A glutamate stood out on one helix of the target, a phage tail assembly protein, its charge set among leucines, a valine and a phenylalanine. The starting binder, a 113-residue nanobody, met it with two arginines and a tyrosine. All structures and binding outcomes described here were computed rather than measured.

Target: MEFKTKSGKKVVFKDVSIDEKDMLLDSTEYTYKEDGKTIDSLVMANSTITKWIRTGLDGDTSDEFLKTLSMGDRTDIFLALQEYILVGEEKASK

Starting nanobody: DVQLQASGGGSVQAGGSLRLSCVASQNVFDGYLSGWYRQVPGSQRERVALILGNLSSVAGSVEGRFTISRDNAKNSIYLQMNNLKPEDSAVYYCRALGGGVYWGQGTQVTVSS

The predicted pose of the binder on its target:
Amino acid sequence: MEFKTKSGKKVVFKDVSIDEKDMLLDSTEYTYKEDGKTIDSLVMANSTITKWIRTGLDGDTSDEFLKTLSMGDRTDIFLALQEYILVGEEKASK
Amino acid sequence: DVQLQASGGGSVQAGGSLRLSCVASQNVFDGYLSGWYRQVPGSQRERVALILGNLSSVAGSVEGRFTISRDNAKNSIYLQMNNLKPEDSAVYYCRALGGGVYWGQGTQVTVSS
């Protein structure tokens, strides 16, 4: 899927494998409330954002390319990738 | 069973503001991707804004005018819409991806010139 950031950067999302999806989800850190079941907060580490981008983009994911992305571009791509990867769950009959 | 209830829509003149609210029956926003989408009849729903943890993003067409936020204590997300334009007229839906895919029923926004 083609995606364009607010600044006009164009990227292509790939269909990640089940193993890649599991690795990305497992890398997400949560803070839980006292009940140990309810999520209290989520703060995304920059290395986690970079991991999602490198795994989820098709084509150029070199350091040279990633350095051209502003923090806003990375956030746009990261959040859109989250939606794109999780939408595959909608297609799997729920 | 998770229920999402969107509210705050209405009619406003161009240049005006509205604030949409989406209240969930349980905590499905904190730690999960959620957002606002809009649909004009005959078109596909389009992404307007997303929020996950401390990160948020809005579509380029509403950059500088719309802001998404979350209040974990109220199990709610919000869309502050400023400097509204006729092309912003649509049914607005909230969405949560916590433990499943949940949609609100939508709230109509109508912006007149």
């Amino acid at each position: 899927m083609e995606f364009k950031t607010k600044s006009g950067k164009k990227v292509v999302f790939k269909d990640v494998s089940i193993d890649e999806k599991d690795m990305l989800l497992d890398s997400t850190e949560y803070t839980y409330k006292e009940d140990g079941k309810t999520i209290d907060s989520l703060v995304m580490a920059n290395s986690t954002i970079t991991k999602w981008i490198r795994t989820g983009l098709d084509g150029d994911t070199s350091d040279e390319f990633l350095k051209t992305l502003s923090m806003g571009d990375r956030t746009d791509i990261f959040l859109a990738l989250q939606e794109y990867i999780l939408v595959g769950e909608e297609k799997a009959s729920k | 069973d998770v229920q999402l209830q969107a509210s705050g829509g209405g009619s406003v003149q161009a240049g005006g503001s509205l604030r949409l609210s989406c209240v969930a029956s349980q905590n499905v926003f904190d730690g999960y991707l959620s957002g606002w989408y809009r649909q004009v009849p005959g078109s596909q729903r389009e992404r307007v804004a997303l929020i996950l943890g401390n990160l948020s993003s809005v579509a380029g067409s509403v950059e500088g005018r719309f802001t998404i936020s979350r209040d974990n204590a109220k199990n709610s997300i919000y869309l502050q819409m400023n400097n509204l334009k006729p092309e912003d007229s649509a049914v607005y839906y909230c969405r949560a991806l916590g433990g499943g895919v949940y949609w609100g029923q939508g709230t109509q926004v109508t912006v007149s010139s």

Numbering is sequential along each chain and follows no antibody scheme. The glutamate was target E83, and its binder partners were Y37, R47 and R95.

## Trial 1: CDR1 and CDR2

The variant with D30T, L50H, G53I and N54M seemed, in the model, to bind far less strongly than the starting nanobody, which remained the working design. Binder L50 had rested on target L79, and binder N54 had shared a backbone hydrogen bond with target L42. The variant could not be placed reliably, and no single substitution could be blamed.

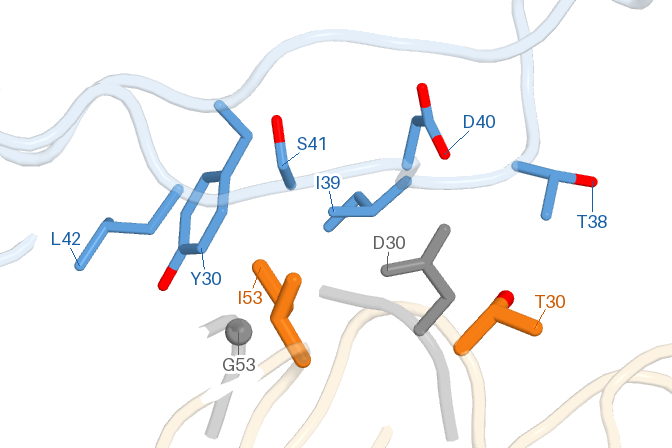
G53I and D30T near target I39 and L42, with old side chains gray, new ones orange and target residues blue. Each close-up shows one of several predicted models, with close polar atoms joined by dashes; some don't hold up in repeat predictions, and the text doesn't count them.

## Trial 2: Position 52

L52F was predicted to enhance affinity and entered the working design. The CDR2 leucine had touched target L42, F78, L79 and Q82; phenylalanine exchanged L79 for M44 and kept the rest. Its broader ring probably filled this largely hydrophobic patch more completely.

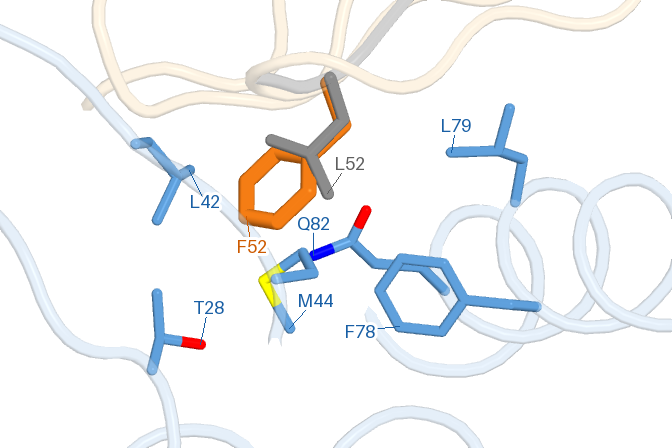
L52F among target L42, M44, F78, L79 and Q82.

## Trial 3: Valine at position 50

The L50V variant was expected to bind less tightly than the working design and was dropped. Both side chains lay against target L79, and binder R95 even gained packing against target E83. The contacts did not explain the decline, although the shorter valine may have fitted less closely.

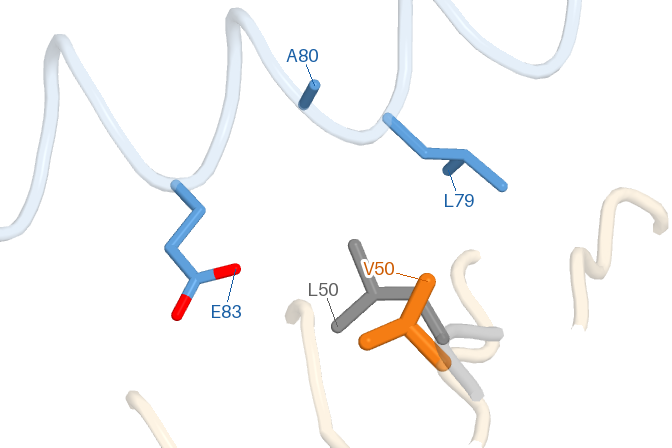
L50V beside target L79, A80 and E83.

## Trial 4: Position 33

With L33V, modelled binding seemed weaker, so leucine stayed. Valine still met target Q82 and E83 from CDR1, but CDR2 contacts shifted. Binder F52 and S57 gained packing, while N54 and V58 lost hydrogen bonds to target M44 and K6, and binder L55 left target I49. A shorter side chain may have altered how the nanobody sat.

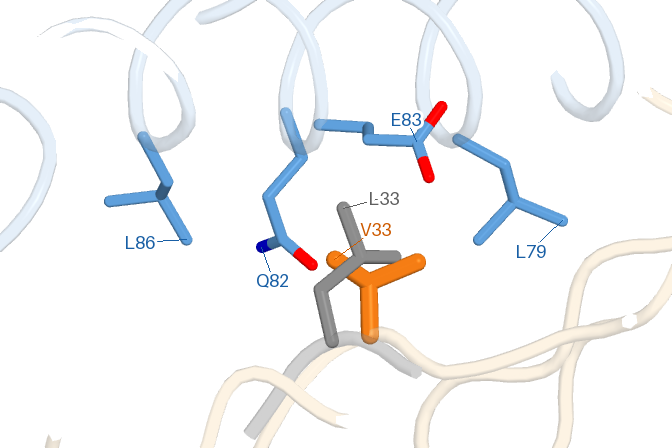
L33V beside target Q82, E83 and L86.

## Trial 5: Isoleucine at position 97

L97I was computed to be affinity-enhancing and was carried forward. Both isomers covered target L86 and V87 from CDR3, and binder R95 gained a salt bridge to target E90. Isoleucine, branched nearer the backbone, perhaps positioned the loop better while preserving the hydrophobic match.

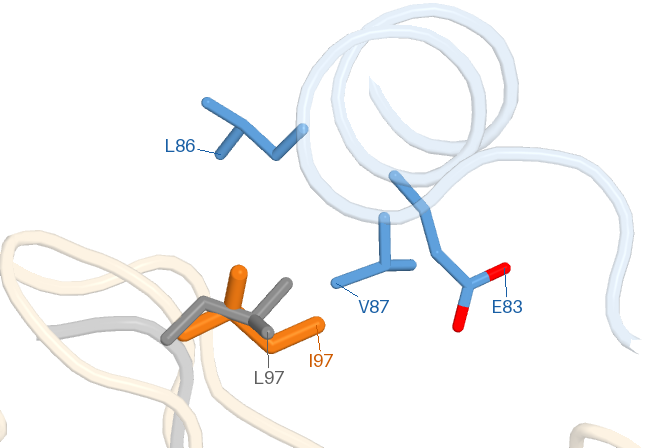
L97I beside target E83, L86 and V87.

## Trial 6: Position 99

The G99R variant was expected to bind about as well as the working design and was not adopted. Neither glycine nor arginine made a lasting contact with the target, so the added charge apparently had no partner.

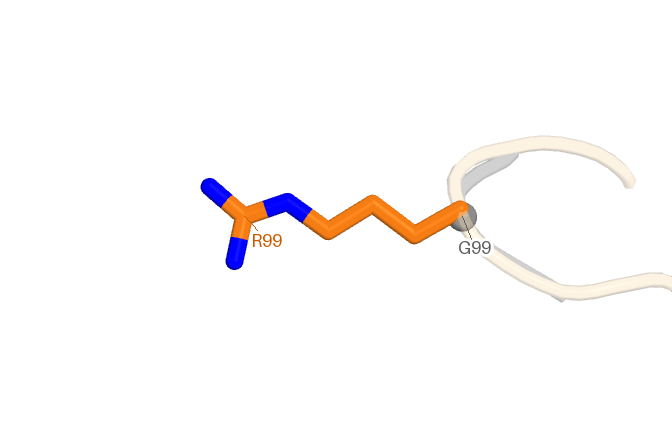
G99R, with no target residue near enough to draw.

## Trial 7: Along CDR2

Together, F52L, G53N, S56P and S57E seemed to weaken predicted binding greatly and were discarded. They removed the ring lying against target T28, L42, M44, F78 and Q82, and the serine that hydrogen-bonded to target K6 and D76. Glutamate near that aspartate might have been repelled, but no dependable binding geometry emerged to show it.

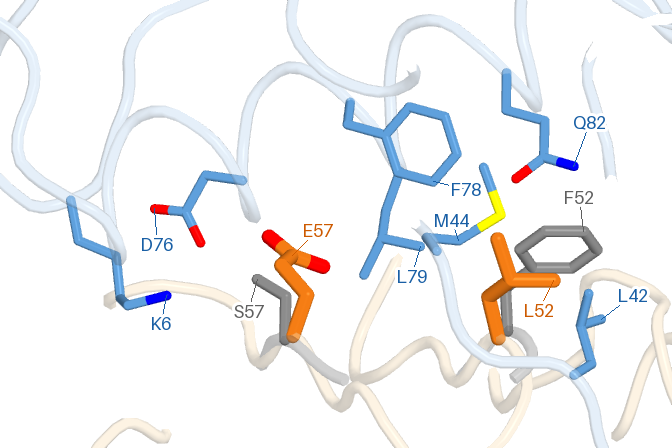
F52L and S57E, laid onto the earlier design's pose, near target K6, M44, D76 and F78.

## Trial 8: Positions 30, 33, 57 and 59

The combination of D30R, L33P, S57A and A59Q was predicted to reduce affinity sharply and was set aside. Binder D30 had touched target I39, and binder L33 target Q82 and E83. Proline can distort a backbone, and alanine lacks the hydroxyl of binder S57, but the variant's placement was uncertain and these effects were inseparable.

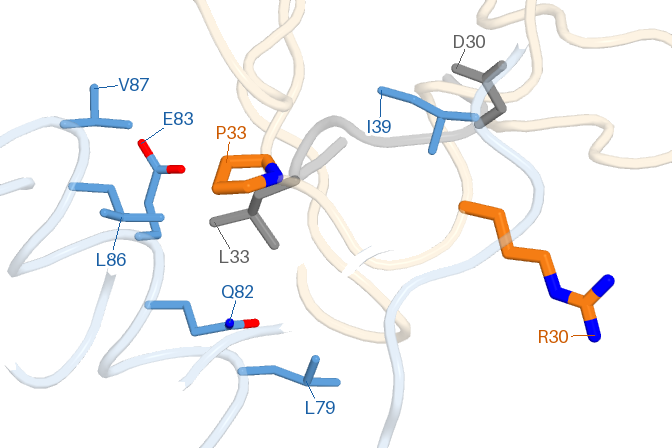
L33P and D30R near target I39, Q82 and E83.

## Trial 9: CDR1 and CDR3

The variant with V28I, D30V, G98R and V101E was expected to bind more tightly and became the working design. Binder V30 offered target I39 a nonpolar neighbour in place of a carboxylate. Binder E101 kept the contact with target V87 and also reached K91, whose positive charge may have suited it. Binder I28 and R98, like their predecessors, had no persistent partner.

Elsewhere, binder N27 gained a hydrogen bond to the target I39 backbone and binder L33 reached target L86, while the bridge from binder R95 to target E90 disappeared. Credit belonged to the group as a whole.

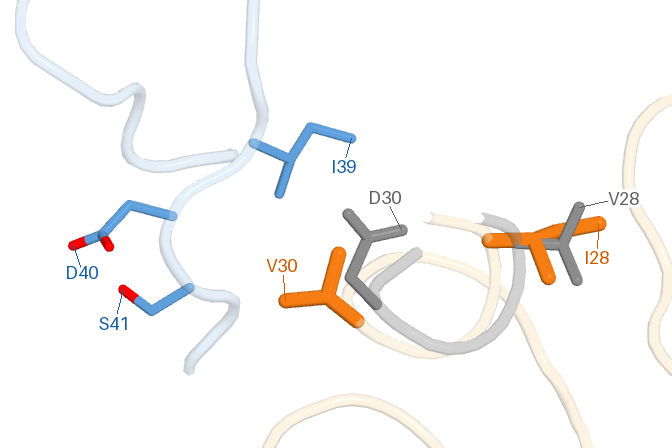
D30V and V28I near target I39, D40 and S41.

## Trial 10: Positions 52, 53, 54 and 58

With F52T, G53A, N54I and V58L, computed binding seemed far weaker, and none was kept. The model found no convincing arrangement of the complex. Replacing the ring against target L42, M44 and F78 with a small polar side chain was one plausible cause, but it was not tested alone.

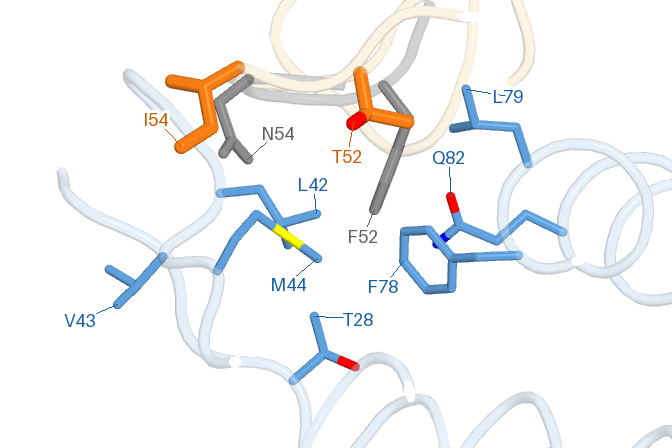
F52T and N54I near target L42, V43, M44 and F78.

## Trial 11: Glutamate at position 95

R95E was computed to be strongly affinity-reducing and was rejected. The CDR3 arginine had formed a salt bridge with target E83 and a hydrogen bond to the target K91 backbone. Glutamate bridged to that lysine but brought a negative charge close to E83. Binder Y37 and L55 also lost packing against target E83 and L79, respectively. The new ion pair apparently could not offset turning an attraction into a repulsion.

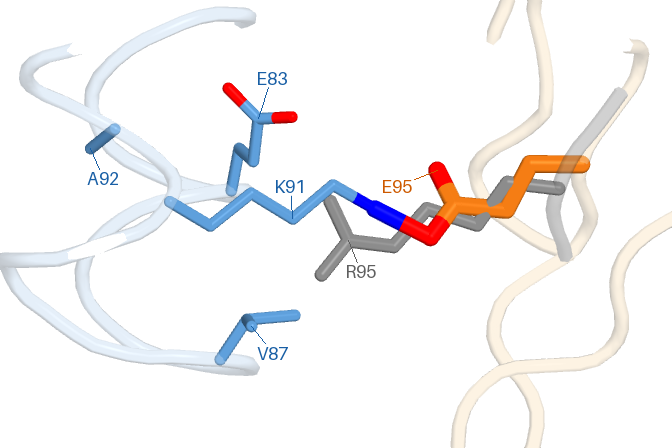
R95E near target E83, V87 and K91.

## Trial 12: Position 56

The S56W variant was expected to bind about as tightly as the working design, which kept serine. Both residues merely grazed target T75 and L79, and binder L55 lost its contact with L79. Extra bulk at this margin apparently found nothing to fill.

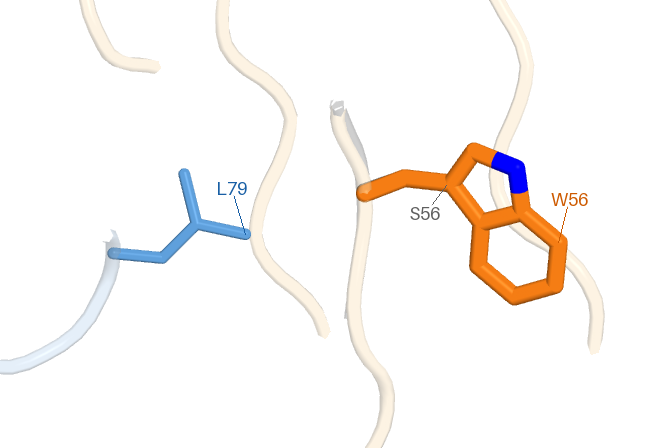
S56W near target L79.

## Trial 13: Aspartate at position 97

The I97D variant seemed, by prediction, to bind far less strongly and was dropped. Isoleucine had covered target L86 and V87, whereas aspartate only brushed V87. A short, strongly hydrated carboxylate was probably a poor partner for these hydrocarbon side chains.

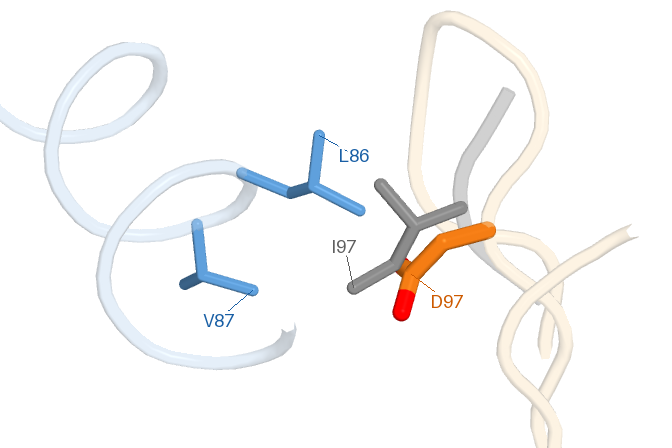
I97D beside target L86 and V87.

## Trial 14: Glutamate at position 97

I97E was predicted to lower affinity greatly, and isoleucine stayed. Although longer than aspartate, glutamate made only glancing contact with target L86 and V87. Added reach brought no rescue, suggesting that the position needed nonpolar character.

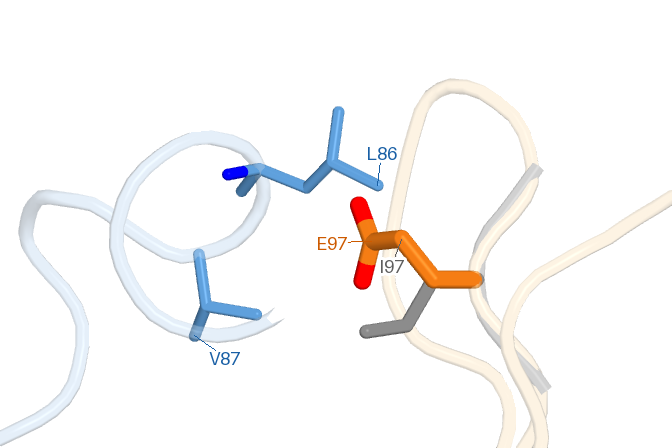
I97E beside target L86 and V87.

## Trial 15: Lysine at position 50

The L50K variant was expected to bind much less tightly and was discarded. Lysine still lay against target L79 and added a salt bridge to E83, but binder Y37 and L55 lost their packing on these two residues. The cost of partly burying a charge, beside a glutamate already paired with arginines, may have exceeded the benefit.

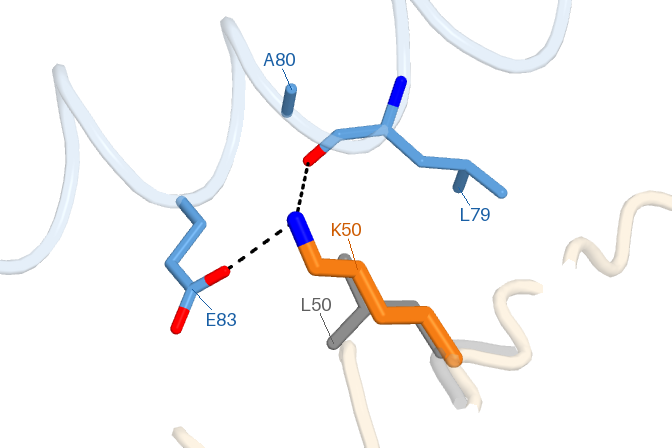
L50K beside target L79, A80 and E83.

## Trial 16: Position 54

With N54D, modelled binding seemed about as strong as before, and asparagine was retained. It had hydrogen-bonded to the backbone of target L42 and M44 and touched V43. Aspartate held none of these contacts steadily, and binder L55 lost target M44 and L79. The contacts did not explain this tolerance; they may have contributed little net energy.

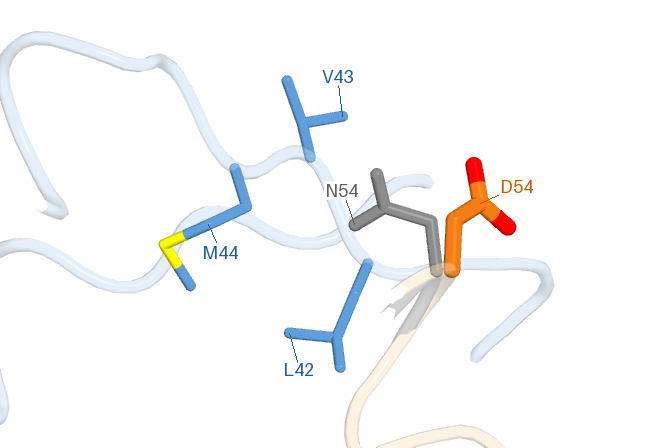
N54D near target L42, V43 and M44.

## Trial 17: Glutamine at position 95

R95Q was computed to reduce affinity severely and was not kept. Glutamine scarcely reached target E83, the salt bridge and the hydrogen bond to target K91 were gone, and binder I97 lost target V87. Since a neutral residue also fared badly, repulsion was probably only part of the problem with R95E: arginine's own interactions appeared to matter.

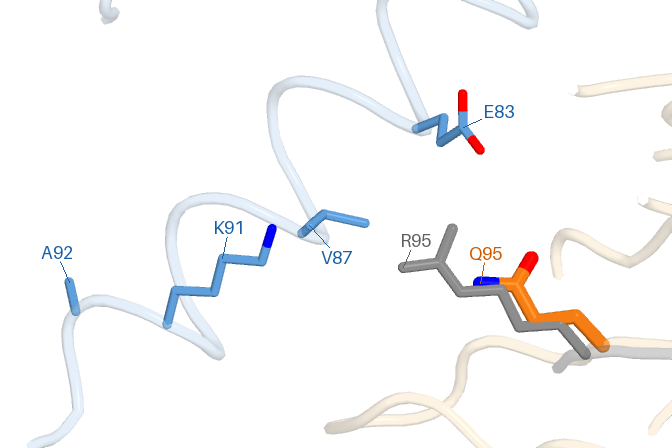
R95Q near target E83, V87 and K91.

## Trial 18: Across the three CDRs

The variant with G31S, S57Q, I97L and E101D was expected to bind less tightly and was set aside. Binder S31 traded a backbone hydrogen bond to target Y30 for packing against Y30 and I39. Binder Q57 touched target L79 but gave up the hydrogen bonds to K6 and D76. Binder L97 added target E83 to its neighbours, while the shorter D101 lost target V87 and K91.

Binder R98 gained a hydrogen bond to target Y30, and binder N27 lost its bond to target I39. Reversing L97I plausibly contributed, given trial 5, but each substitution's share was unknown.

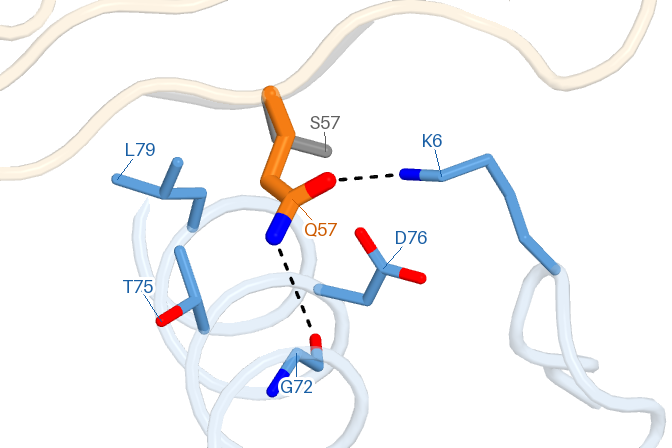
S57Q near target K6, D76 and L79.

## The resulting design

The best design overall came from trial 9. It carried V28I, D30V, L52F, L97I, G98R and V101E, had a confidently modelled interface, and was predicted to bind far better than the starting nanobody.

Final nanobody: DVQLQASGGGSVQAGGSLRLSCVASQNIFVGYLSGWYRQVPGSQRERVALIFGNLSSVAGSVEGRFTISRDNAKNSIYLQMNNLKPEDSAVYYCRAIRGGEYWGQGTQVTVSS

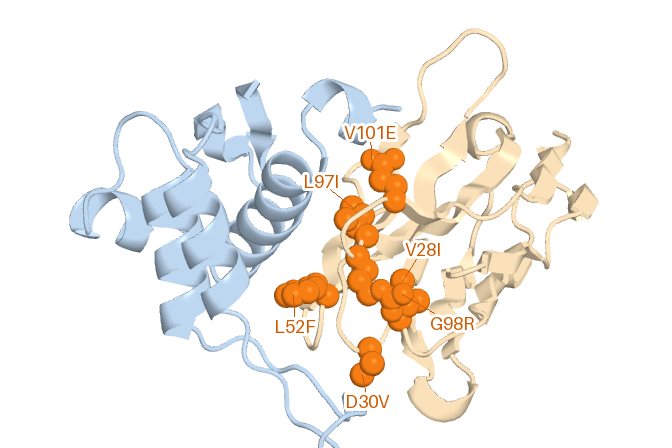
The final complex, with the target pale blue, the binder pale orange and side chains that differ from the start as orange spheres.

The predictions favored a binder that paired with target E83 and covered the hydrophobic surfaces on either side. Arginine at binder position 95 supplied a key charge, accompanied by Y37 and R47, which were never varied. Phenylalanine at 52 suited target L42, M44 and F78, and isoleucine at 97 suited target L86 and V87. Leucine was preferred to valine at binder positions 33 and 50, along the target helix. Binder V30 and E101 were favored only as part of a group, and S57, which hydrogen-bonded to target K6 and D76, was never changed alone.

The predictions argued against removing binder R95, placing an acid at 97 or lysine at 50, and making several CDR2 substitutions at once. The single substitutions tried at binder positions 54, 56 and 99 made little predicted difference.